A nanobody against a plasmid stabilization protein

The surface covered by the binder is a mostly helical face of a plasmid stabilization protein from unclassified Elusimicrobiota, together with an adjoining strand. It mixes basic, acidic and hydrophobic side chains, and the sequence shown may be a single domain of the protein.

Target sequence: MPSRGLFFSPRSRRDLKALSRRDQEAILSDIESLASGAGLPAPPKVRKLKNVPNLHRLRTGDYRTIFRLTPGGIFILRVVPRKEFERALSRLWT

Starting nanobody (VHH) sequence: QVQLQESGGGLVQAGGSLRLSCAASGSIFSVADMGWYRQAPGKEREFVATISNVGITEYADSVKGRFTISRDNAKNTVYLQMNSLKPEDTAVYYCAVDLVPLDPRSRDYEYWGQGTQVTVSS

Computed backbone of the complex, before any changes:
Amino acid sequence: MPSRGLFFSPRSRRDLKALSRRDQEAILSDIESLASGAGLPAPPKVRKLKNVPNLHRLRTGDYRTIFRLTPGGIFILRVVPRKEFERALSRLWT
Amino acid sequence: QVQLQESGGGLVQAGGSLRLSCAASGSIFSVADMGWYRQAPGKEREFVATISNVGITEYADSVKGRFTISRDNAKNTVYLQMNSLKPEDTAVYYCAVDLVPLDPRSRDYEYWGQGTQVTVSS
């Protein structure tokens, strides 16, 4: 099956590096599945965000991965705890 | 939990070849940097080779032209092809992984295998 390119922003790398090894492994496993799958998982695992083009959120336990889906691949923007999600999302525009 | 297991070591005569393998548990190698290090008795562990998540390789001067690092992300495995082996290549060889490299040059490896012995007789 074809896979999509997978790219991490510098900020998302720092987000991940600050987490425990266990959480990094769980989140990276879910992210790798996005890149290898034929389509995105259904809600509540992955949800397209309203009012922003090609922006999605992946749920891994208490964490949310914000990513952009483009013809060029999957671009990981942030990995944050769910309680930080709305603040992280709002700051993507500033 | 990521665990690394090396294999392929052994006893070989000088001029011979060996191929080391390192299998990782889990499916998270596509973003990781991977490498090989070695430690001879009484010496510090030394760098041998690295391969980045995008396939960029680097080698220690002492092994350039003789050793080739490669990776198979579908199998979560990194390899070290060792040709034209010399007695000074005798060491325990360790596989290492940096799951989320901040800088391609950091070589801040968090995961290490238990090692495989390579012995090159003259």

Residues are numbered sequentially along each chain, without an antibody numbering scheme. All structures and changes in binding come from a model's predictions, and none is measured. Every substitution is in one of the binder's three recognition loops, CDR1 to CDR3, and each trial is built on and compared with the incumbent, the best design so far. The first incumbent is the starting design, which the model cannot place on the target with confidence.

Trial 1. Changing leucine 99 to proline in CDR3 gives a variant that underperforms in silico. Proline restricts the backbone and removes an amide hydrogen, but neither design has a reliable pose, so no contact explains the decline.

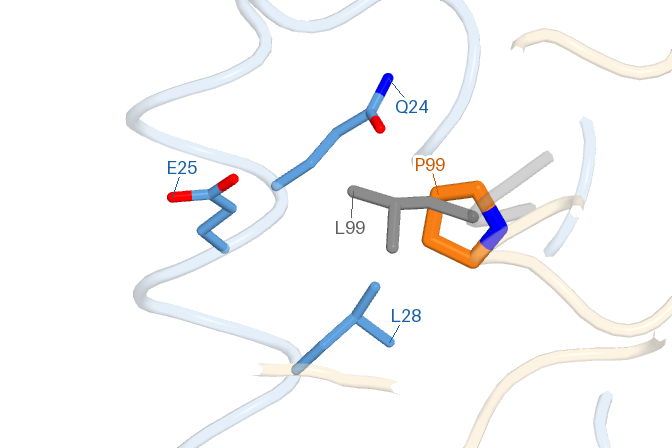
Leucine 99 to proline near target Gln24, Glu25 and Leu28, with the old side chain gray, the new one orange and target residues blue. The close-ups each come from a single predicted structure, whose polar contacts are dashed; some don't hold up in repeat predictions, and the text doesn't count them.

Trial 2. Serine 27 to lysine and isoleucine 28 to leucine in CDR1, with tyrosine 111 to serine in CDR3, yield what is expected to be a weaker binder. The variant gains a positive charge and loses an aromatic ring, and its position on the target remains uncertain.

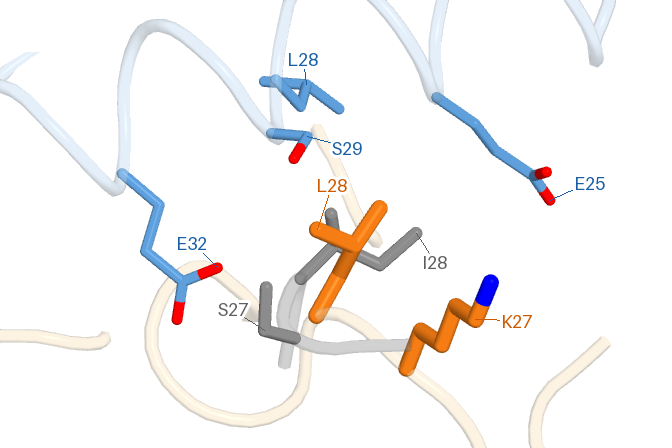
Isoleucine 28 to leucine and serine 27 to lysine, with target Glu25, Leu28, Ser29 and Glu32.

Trial 3. CDR3 takes leucine 99 to isoleucine, leucine 102 to phenylalanine and tyrosine 111 to aspartate, and the result underperforms in silico. Two hydrophobic side chains change shape and an acid is added, but no dependable interface emerges to distinguish their effects.

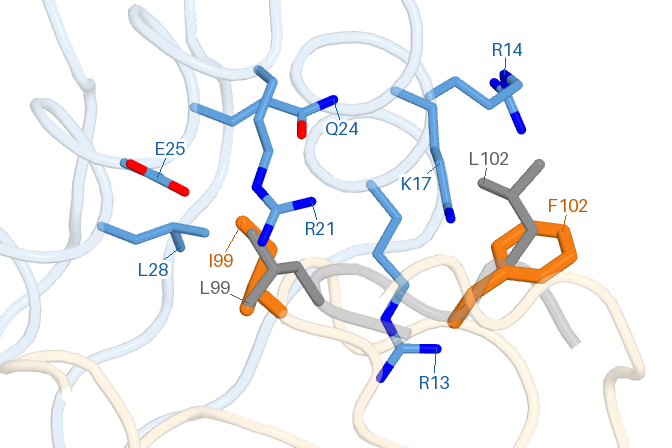
Leucine 99 to isoleucine and leucine 102 to phenylalanine, with target residues including Arg13, Lys17, Arg21 and Leu28.

Trial 4. With serine 27 to isoleucine in CDR1, and leucine 102 to isoleucine and tyrosine 111 to valine in CDR3, the nanobody is expected to be a weaker binder. All three new side chains are hydrophobic and branch close to the backbone. The docking stays unresolved.

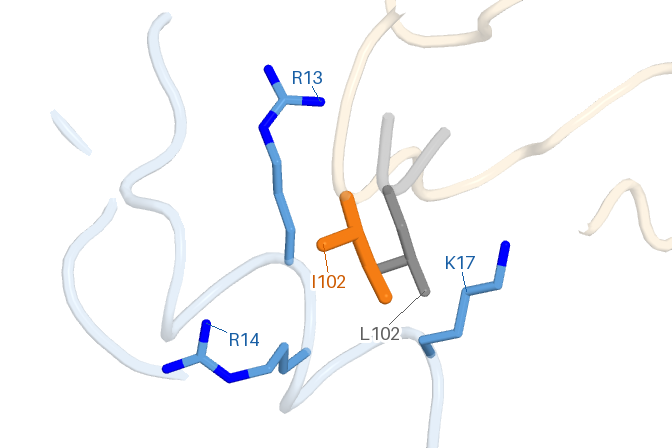
Leucine 102 to isoleucine beside target Arg13, Arg14 and Lys17.

Trial 5. Isoleucine 28 to leucine, now alone in CDR1, underperforms in silico. The substitution only moves a branch point, and there are no trustworthy contacts to show why that matters.

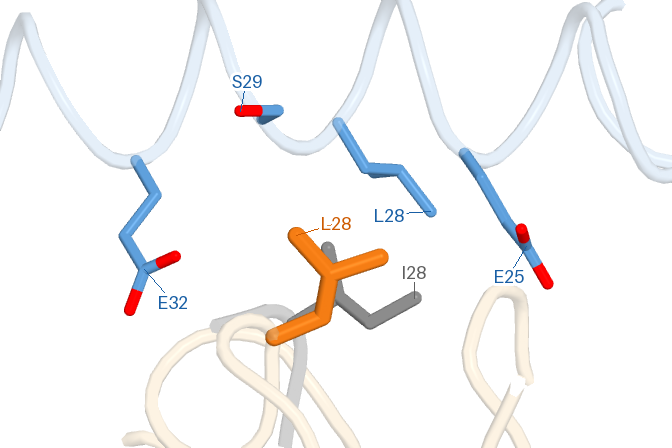
Isoleucine 28 to leucine, with target Glu25, Leu28, Ser29 and Glu32.

Trial 6. A variant combining leucine 99 to valine, glutamate 110 to tyrosine and tyrosine 111 to glycine is expected to be a weaker binder. CDR3 loses a negative charge and gains a flexible residue, again without settling on the target.

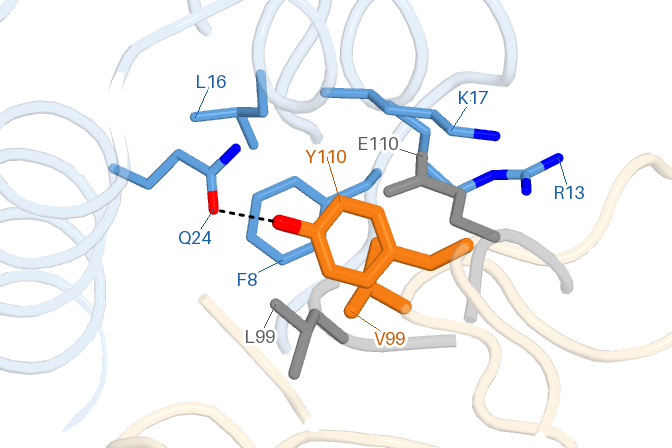
Glutamate 110 to tyrosine and leucine 99 to valine near target Arg13, Leu16, Lys17 and Gln24, with the old binder laid onto the new pose.

Trial 7. Valine 31 to phenylalanine in CDR1 joins proline 101 to arginine and leucine 102 to tyrosine in CDR3, and together they underperform in silico. Larger side chains at all three positions fail to produce a credible pose.

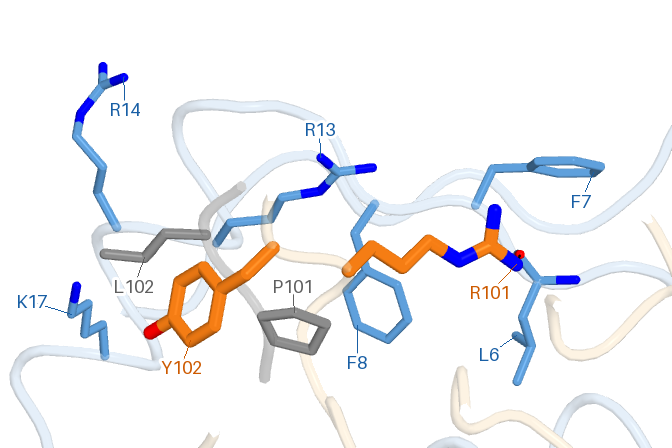
Leucine 102 to tyrosine and proline 101 to arginine, with target residues including Phe8, Arg13, Arg14 and Lys17.

Trial 8. Serine 30 to asparagine in CDR1, with aspartate 98 to serine and valine 100 to isoleucine in CDR3, is expected to make a weaker binder. Placement is still uncertain, and no one substitution can be blamed. The starting design remains the incumbent.

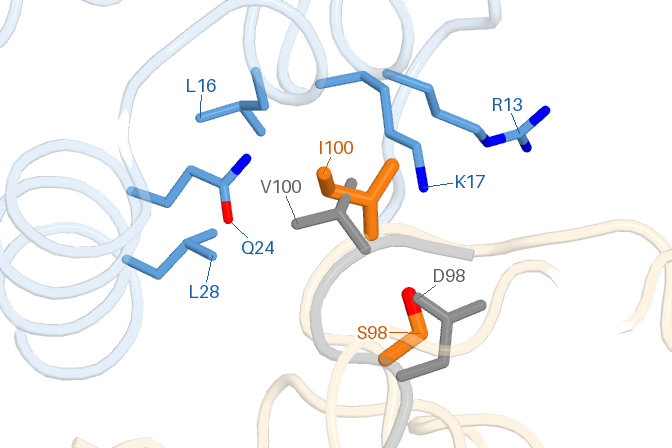
Valine 100 to isoleucine and aspartate 98 to serine, with target Arg13, Leu16, Lys17, Gln24 and Leu28.

Trial 9. Serine 27 to arginine in CDR1 outperforms the incumbent in silico and is carried forward. The model now finds a confident pose, in which binder Arg27 hydrogen-bonds to target Ser29. Arginine's long reach and several donor groups plausibly help anchor the loop. In this pose CDR1 lies against target Phe8, Leu28 and Glu32, while CDR3 meets the basic Arg13, Arg14, Lys17 and Arg21.

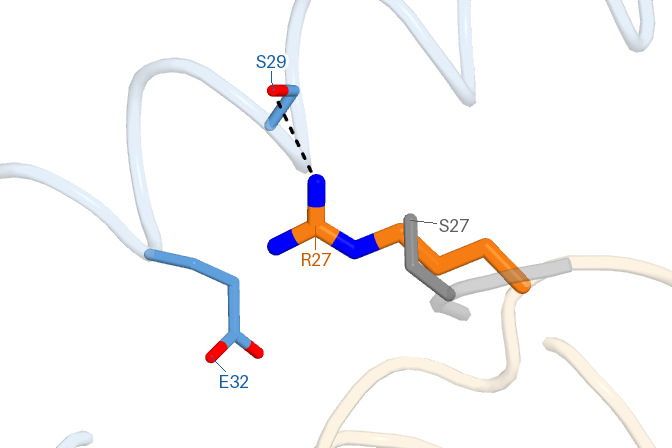
Serine 27 to arginine beside target Ser29 and Glu32, with the old binder laid onto the new pose.

Trial 10. Leucine 102 to glutamate in CDR3 is expected to give a weaker binder. The incumbent's Leu102 rests against target Arg14 and Lys17, whereas the variant has no reliable pose. An acid might seem a natural partner for these residues, but their long side chains also offer hydrocarbon surface, which leucine probably exploits.

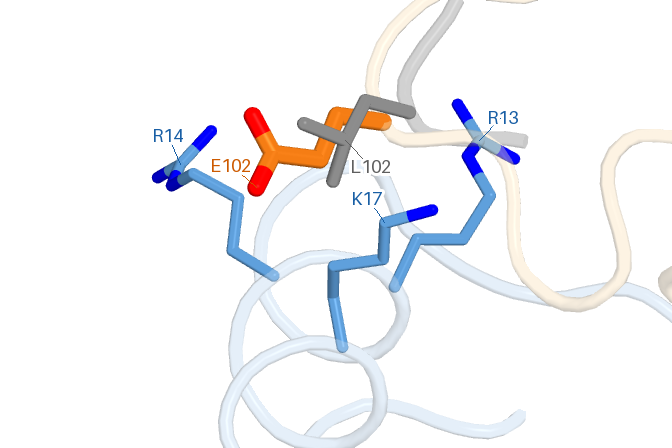
Leucine 102 to glutamate beside target Arg13, Arg14 and Lys17.

Trial 11. Serine 30 to alanine in CDR1, glutamate 58 to aspartate in CDR2 and aspartate 98 to asparagine in CDR3 together underperform by a wide margin in silico. In the incumbent, Ser30 hydrogen-bonds to target Glu32 through both backbone and side chain, Asp98 forms a salt bridge with target Lys17, and Glu58 has no lasting contact. The variant gives up the hydroxyl and the bridging charge, and the confident pose is lost. Either loss could contribute.

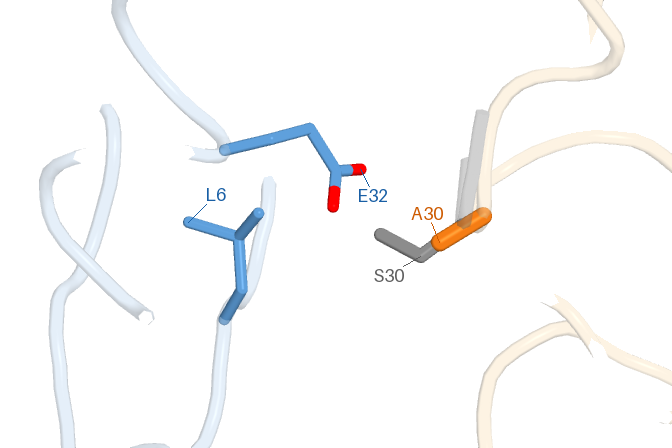
Serine 30 to alanine near target Leu6 and Glu32, with the variant laid onto the earlier design's pose.

Trial 12. Isoleucine 28 to valine in CDR1, with tyrosine 109 to phenylalanine and glutamate 110 to aspartate in CDR3, performs about as well as the incumbent in silico. Binder positions 28 and 109 make no persistent contact before or after. Asp110 keeps the salt bridges that Glu110 makes with target Lys17 and Arg21, and also packs against the latter, suggesting that either acid serves. Binder Gln1 and Tyr111 gain hydrogen bonds to target Glu25, while binder Val54 and Val100 stop packing against target Phe7 and Lys17, respectively. The gains and losses may offset each other, and the incumbent stays.

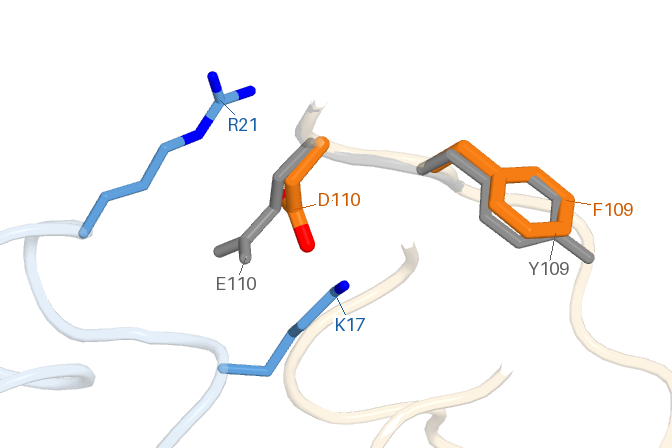
Glutamate 110 to aspartate and tyrosine 109 to phenylalanine near target Lys17 and Arg21, with the old binder laid onto the new pose.

Trial 13. The CDR1 substitution arginine 27 to asparagine underperforms in silico. The hydrogen bond to target Ser29 disappears along with the confident pose. Asparagine, like the original serine, is polar but short and neutral, so arginine's reach or charge is probably what counts.

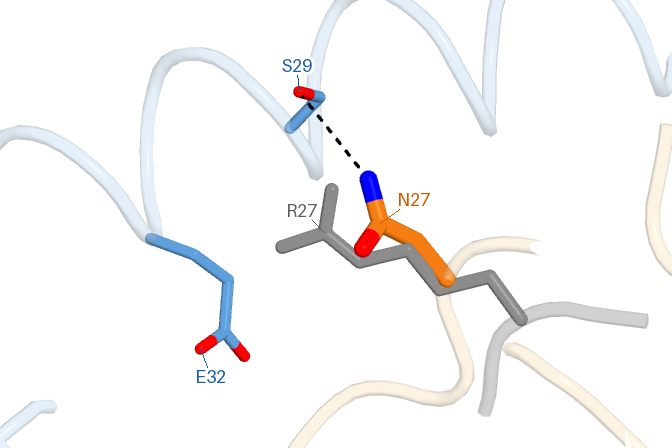
Arginine 27 to asparagine beside target Ser29 and Glu32.

Trial 14. With valine 31 to aspartate in CDR1, the design is expected to be a much weaker binder. Val31 sits against target Phe8 and Leu28, and the variant can no longer be placed reliably. Burying a carboxylate on this hydrophobic patch would strip its water without supplying a partner, a likely reason for the large decline.

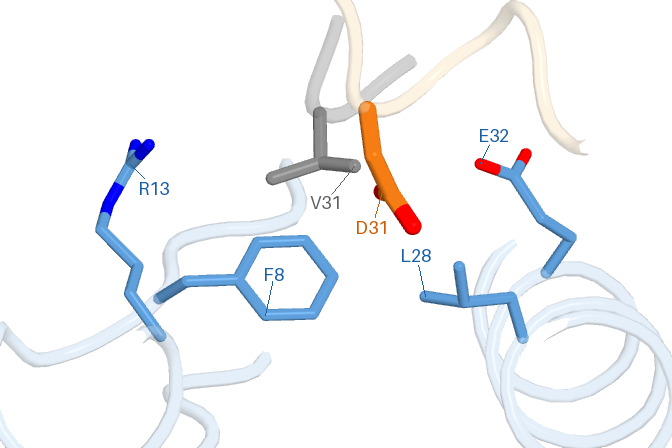
Valine 31 to aspartate near target Phe8, Arg13, Leu28 and Glu32, with the variant laid onto the earlier design's pose.

Trial 15. Phenylalanine 29 to tryptophan and serine 30 to aspartate in CDR1, plus asparagine 53 to lysine in CDR2, underperform severely in silico. The incumbent's Phe29 lies across target Glu25, Leu28, Ser29 and Glu32, its Ser30 hydrogen-bonds to that same Glu32, and its Asn53 only grazes target Arg13. No dependable pose survives. Tryptophan may be too bulky, and both new charges could face like charges on the target, but these effects cannot be separated.

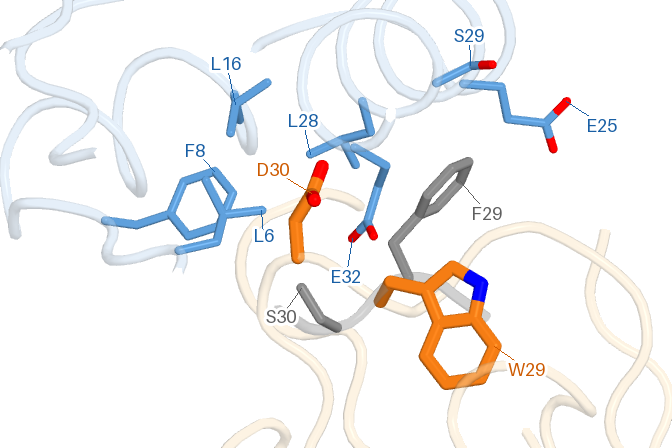
Phenylalanine 29 to tryptophan and serine 30 to aspartate near target Glu25, Leu28, Ser29 and Glu32, with the variant laid onto the earlier design's pose.

Trial 16. Serine 30 to alanine and valine 31 to methionine in CDR1, with valine 100 to isoleucine in CDR3, are expected to give a stronger binder, which becomes the incumbent. Met31 keeps valine's contacts with target Phe8 and Leu28 and extends to target Leu16. Ile100 retains the packing and backbone hydrogen bond with target Lys17 and adds target Leu16 and Gln24. Ala30 keeps only the backbone bond to target Glu32. Elsewhere, binder Leu102 gains target Arg13, and binder Val54 leaves target Phe7.

Fuller packing around target Leu16 is a plausible cause, although no substitution is isolated. The hydroxyl at binder position 30 is dispensable here, which shifts suspicion in trial 11 toward the lost charge of binder Asp98.

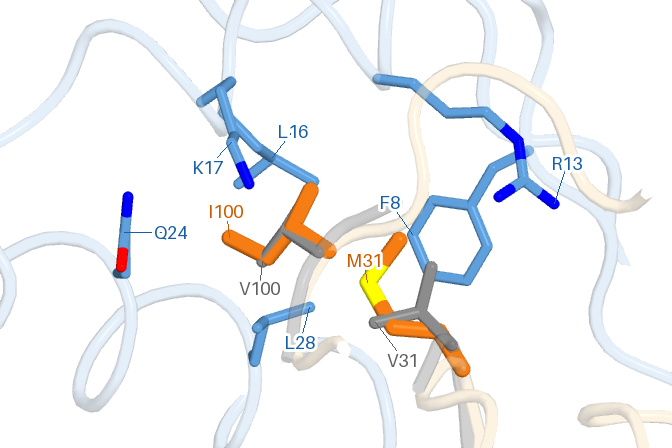
Valine 100 to isoleucine and valine 31 to methionine, with target Phe8, Arg13, Leu16, Lys17, Gln24 and Leu28.

Trial 17. Proline 101 to glutamate in CDR3 is expected to make a far weaker binder. Pro101 accepts a backbone hydrogen bond from target Arg13, and the variant has no well-defined pose. Glutamate has the same backbone carbonyl and a complementary charge, so the loss may lie in the proline ring's hold on the shape of the loop.

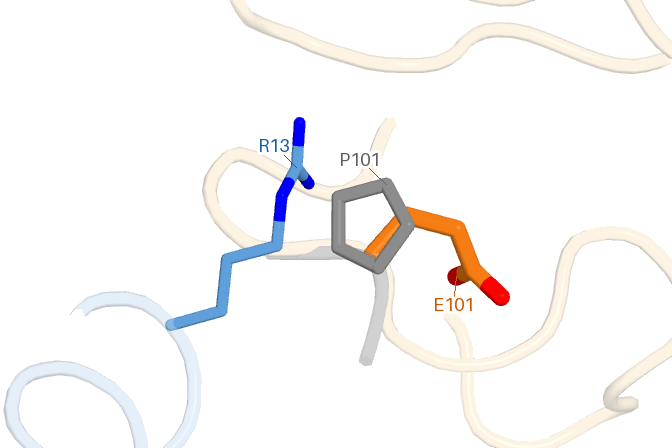
Proline 101 to glutamate beside target Arg13.

Trial 18. Serine 52 to alanine in CDR2 outperforms the incumbent in silico and is retained. Neither residue touches the target consistently, so the contacts do not explain the gain from removing this hydroxyl.

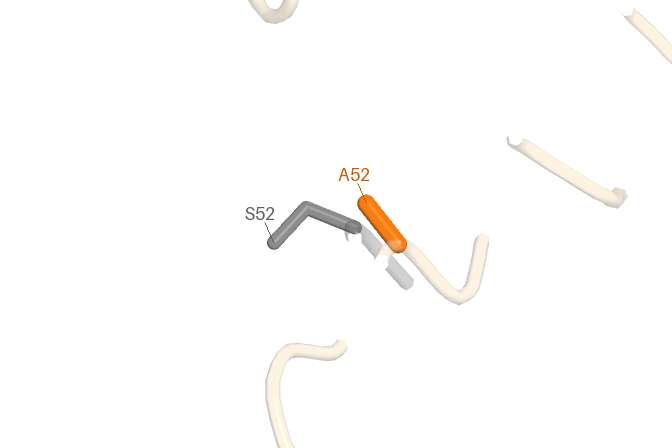
Serine 52 to alanine, with no target residue close enough to be drawn.

Trial 19. Alanine 30 to threonine in CDR1, with arginine 105 to glycine and tyrosine 111 to isoleucine in CDR3, outperforms the incumbent in silico, and all three are kept. Thr30 preserves the backbone bond to target Glu32, restores a side-chain hydrogen bond and adds packing against that residue, as befits a side chain with both a hydroxyl and a methyl group. Binder positions 105 and 111 have no stable contact before or after. Threonine offers the most visible explanation, but indirect effects of the other two cannot be excluded.

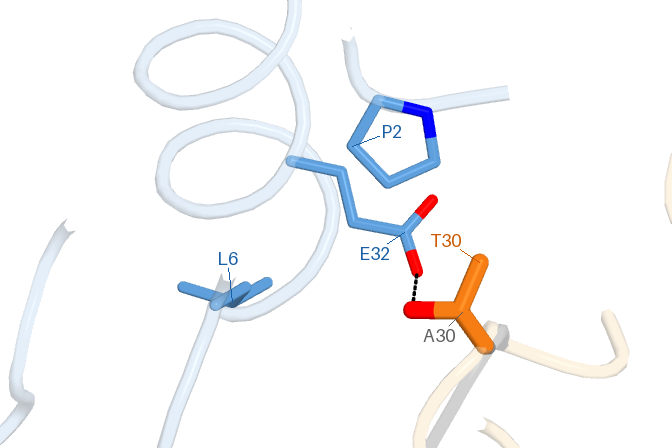
Alanine 30 to threonine, with target Pro2, Leu6 and Glu32.

The design from trial 19 is the best overall. It is expected to be a much stronger binder than the start, although its predicted interface is only moderately confident. It differs from the start by Arg27, Thr30, Met31, Ala52, Ile100, Gly105 and Ile111.

Final nanobody sequence: QVQLQESGGGLVQAGGSLRLSCAASGRIFTMADMGWYRQAPGKEREFVATIANVGITEYADSVKGRFTISRDNAKNTVYLQMNSLKPEDTAVYYCAVDLIPLDPGSRDYEIWGQGTQVTVSS

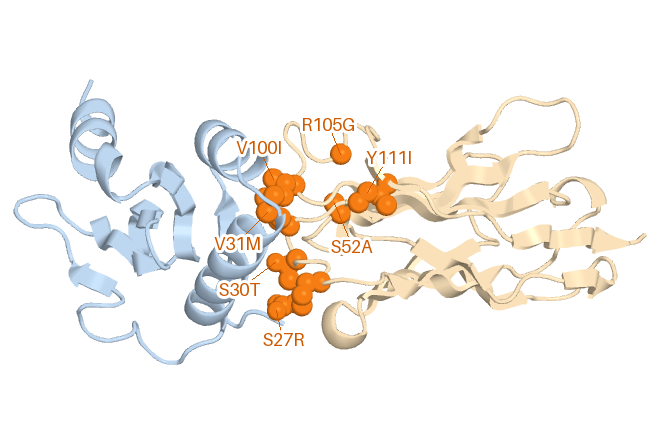
The whole final complex, with the target pale blue, the binder pale orange and side chains that differ from the start as orange spheres.

In CDR1, the predictions favor a long hydrogen-bond donor at position 27, where arginine reaches target Ser29 and, in the final design, forms a salt bridge with target Glu32. Binder Phe29 covers the neighboring helix surface, and a small residue such as threonine at binder position 30 also engages target Glu32. Binder positions 31 and 100 suit hydrophobic side chains, with methionine and isoleucine meeting at target Leu16 and the methionine also covering target Phe8 and Leu28.

In CDR3, they favor acids at positions 98 and 110 to pair with target Lys17. The rest of the basic patch takes nonpolar partners: binder Leu99 against target Arg21, binder Pro101 and Pro104 at target Arg13, and binder Leu102 across target Arg13, Arg14 and Lys17. The predictions disfavor a short polar residue at binder position 27 and acids at binder positions 31, 101 and 102, even where a positive target residue lies close by.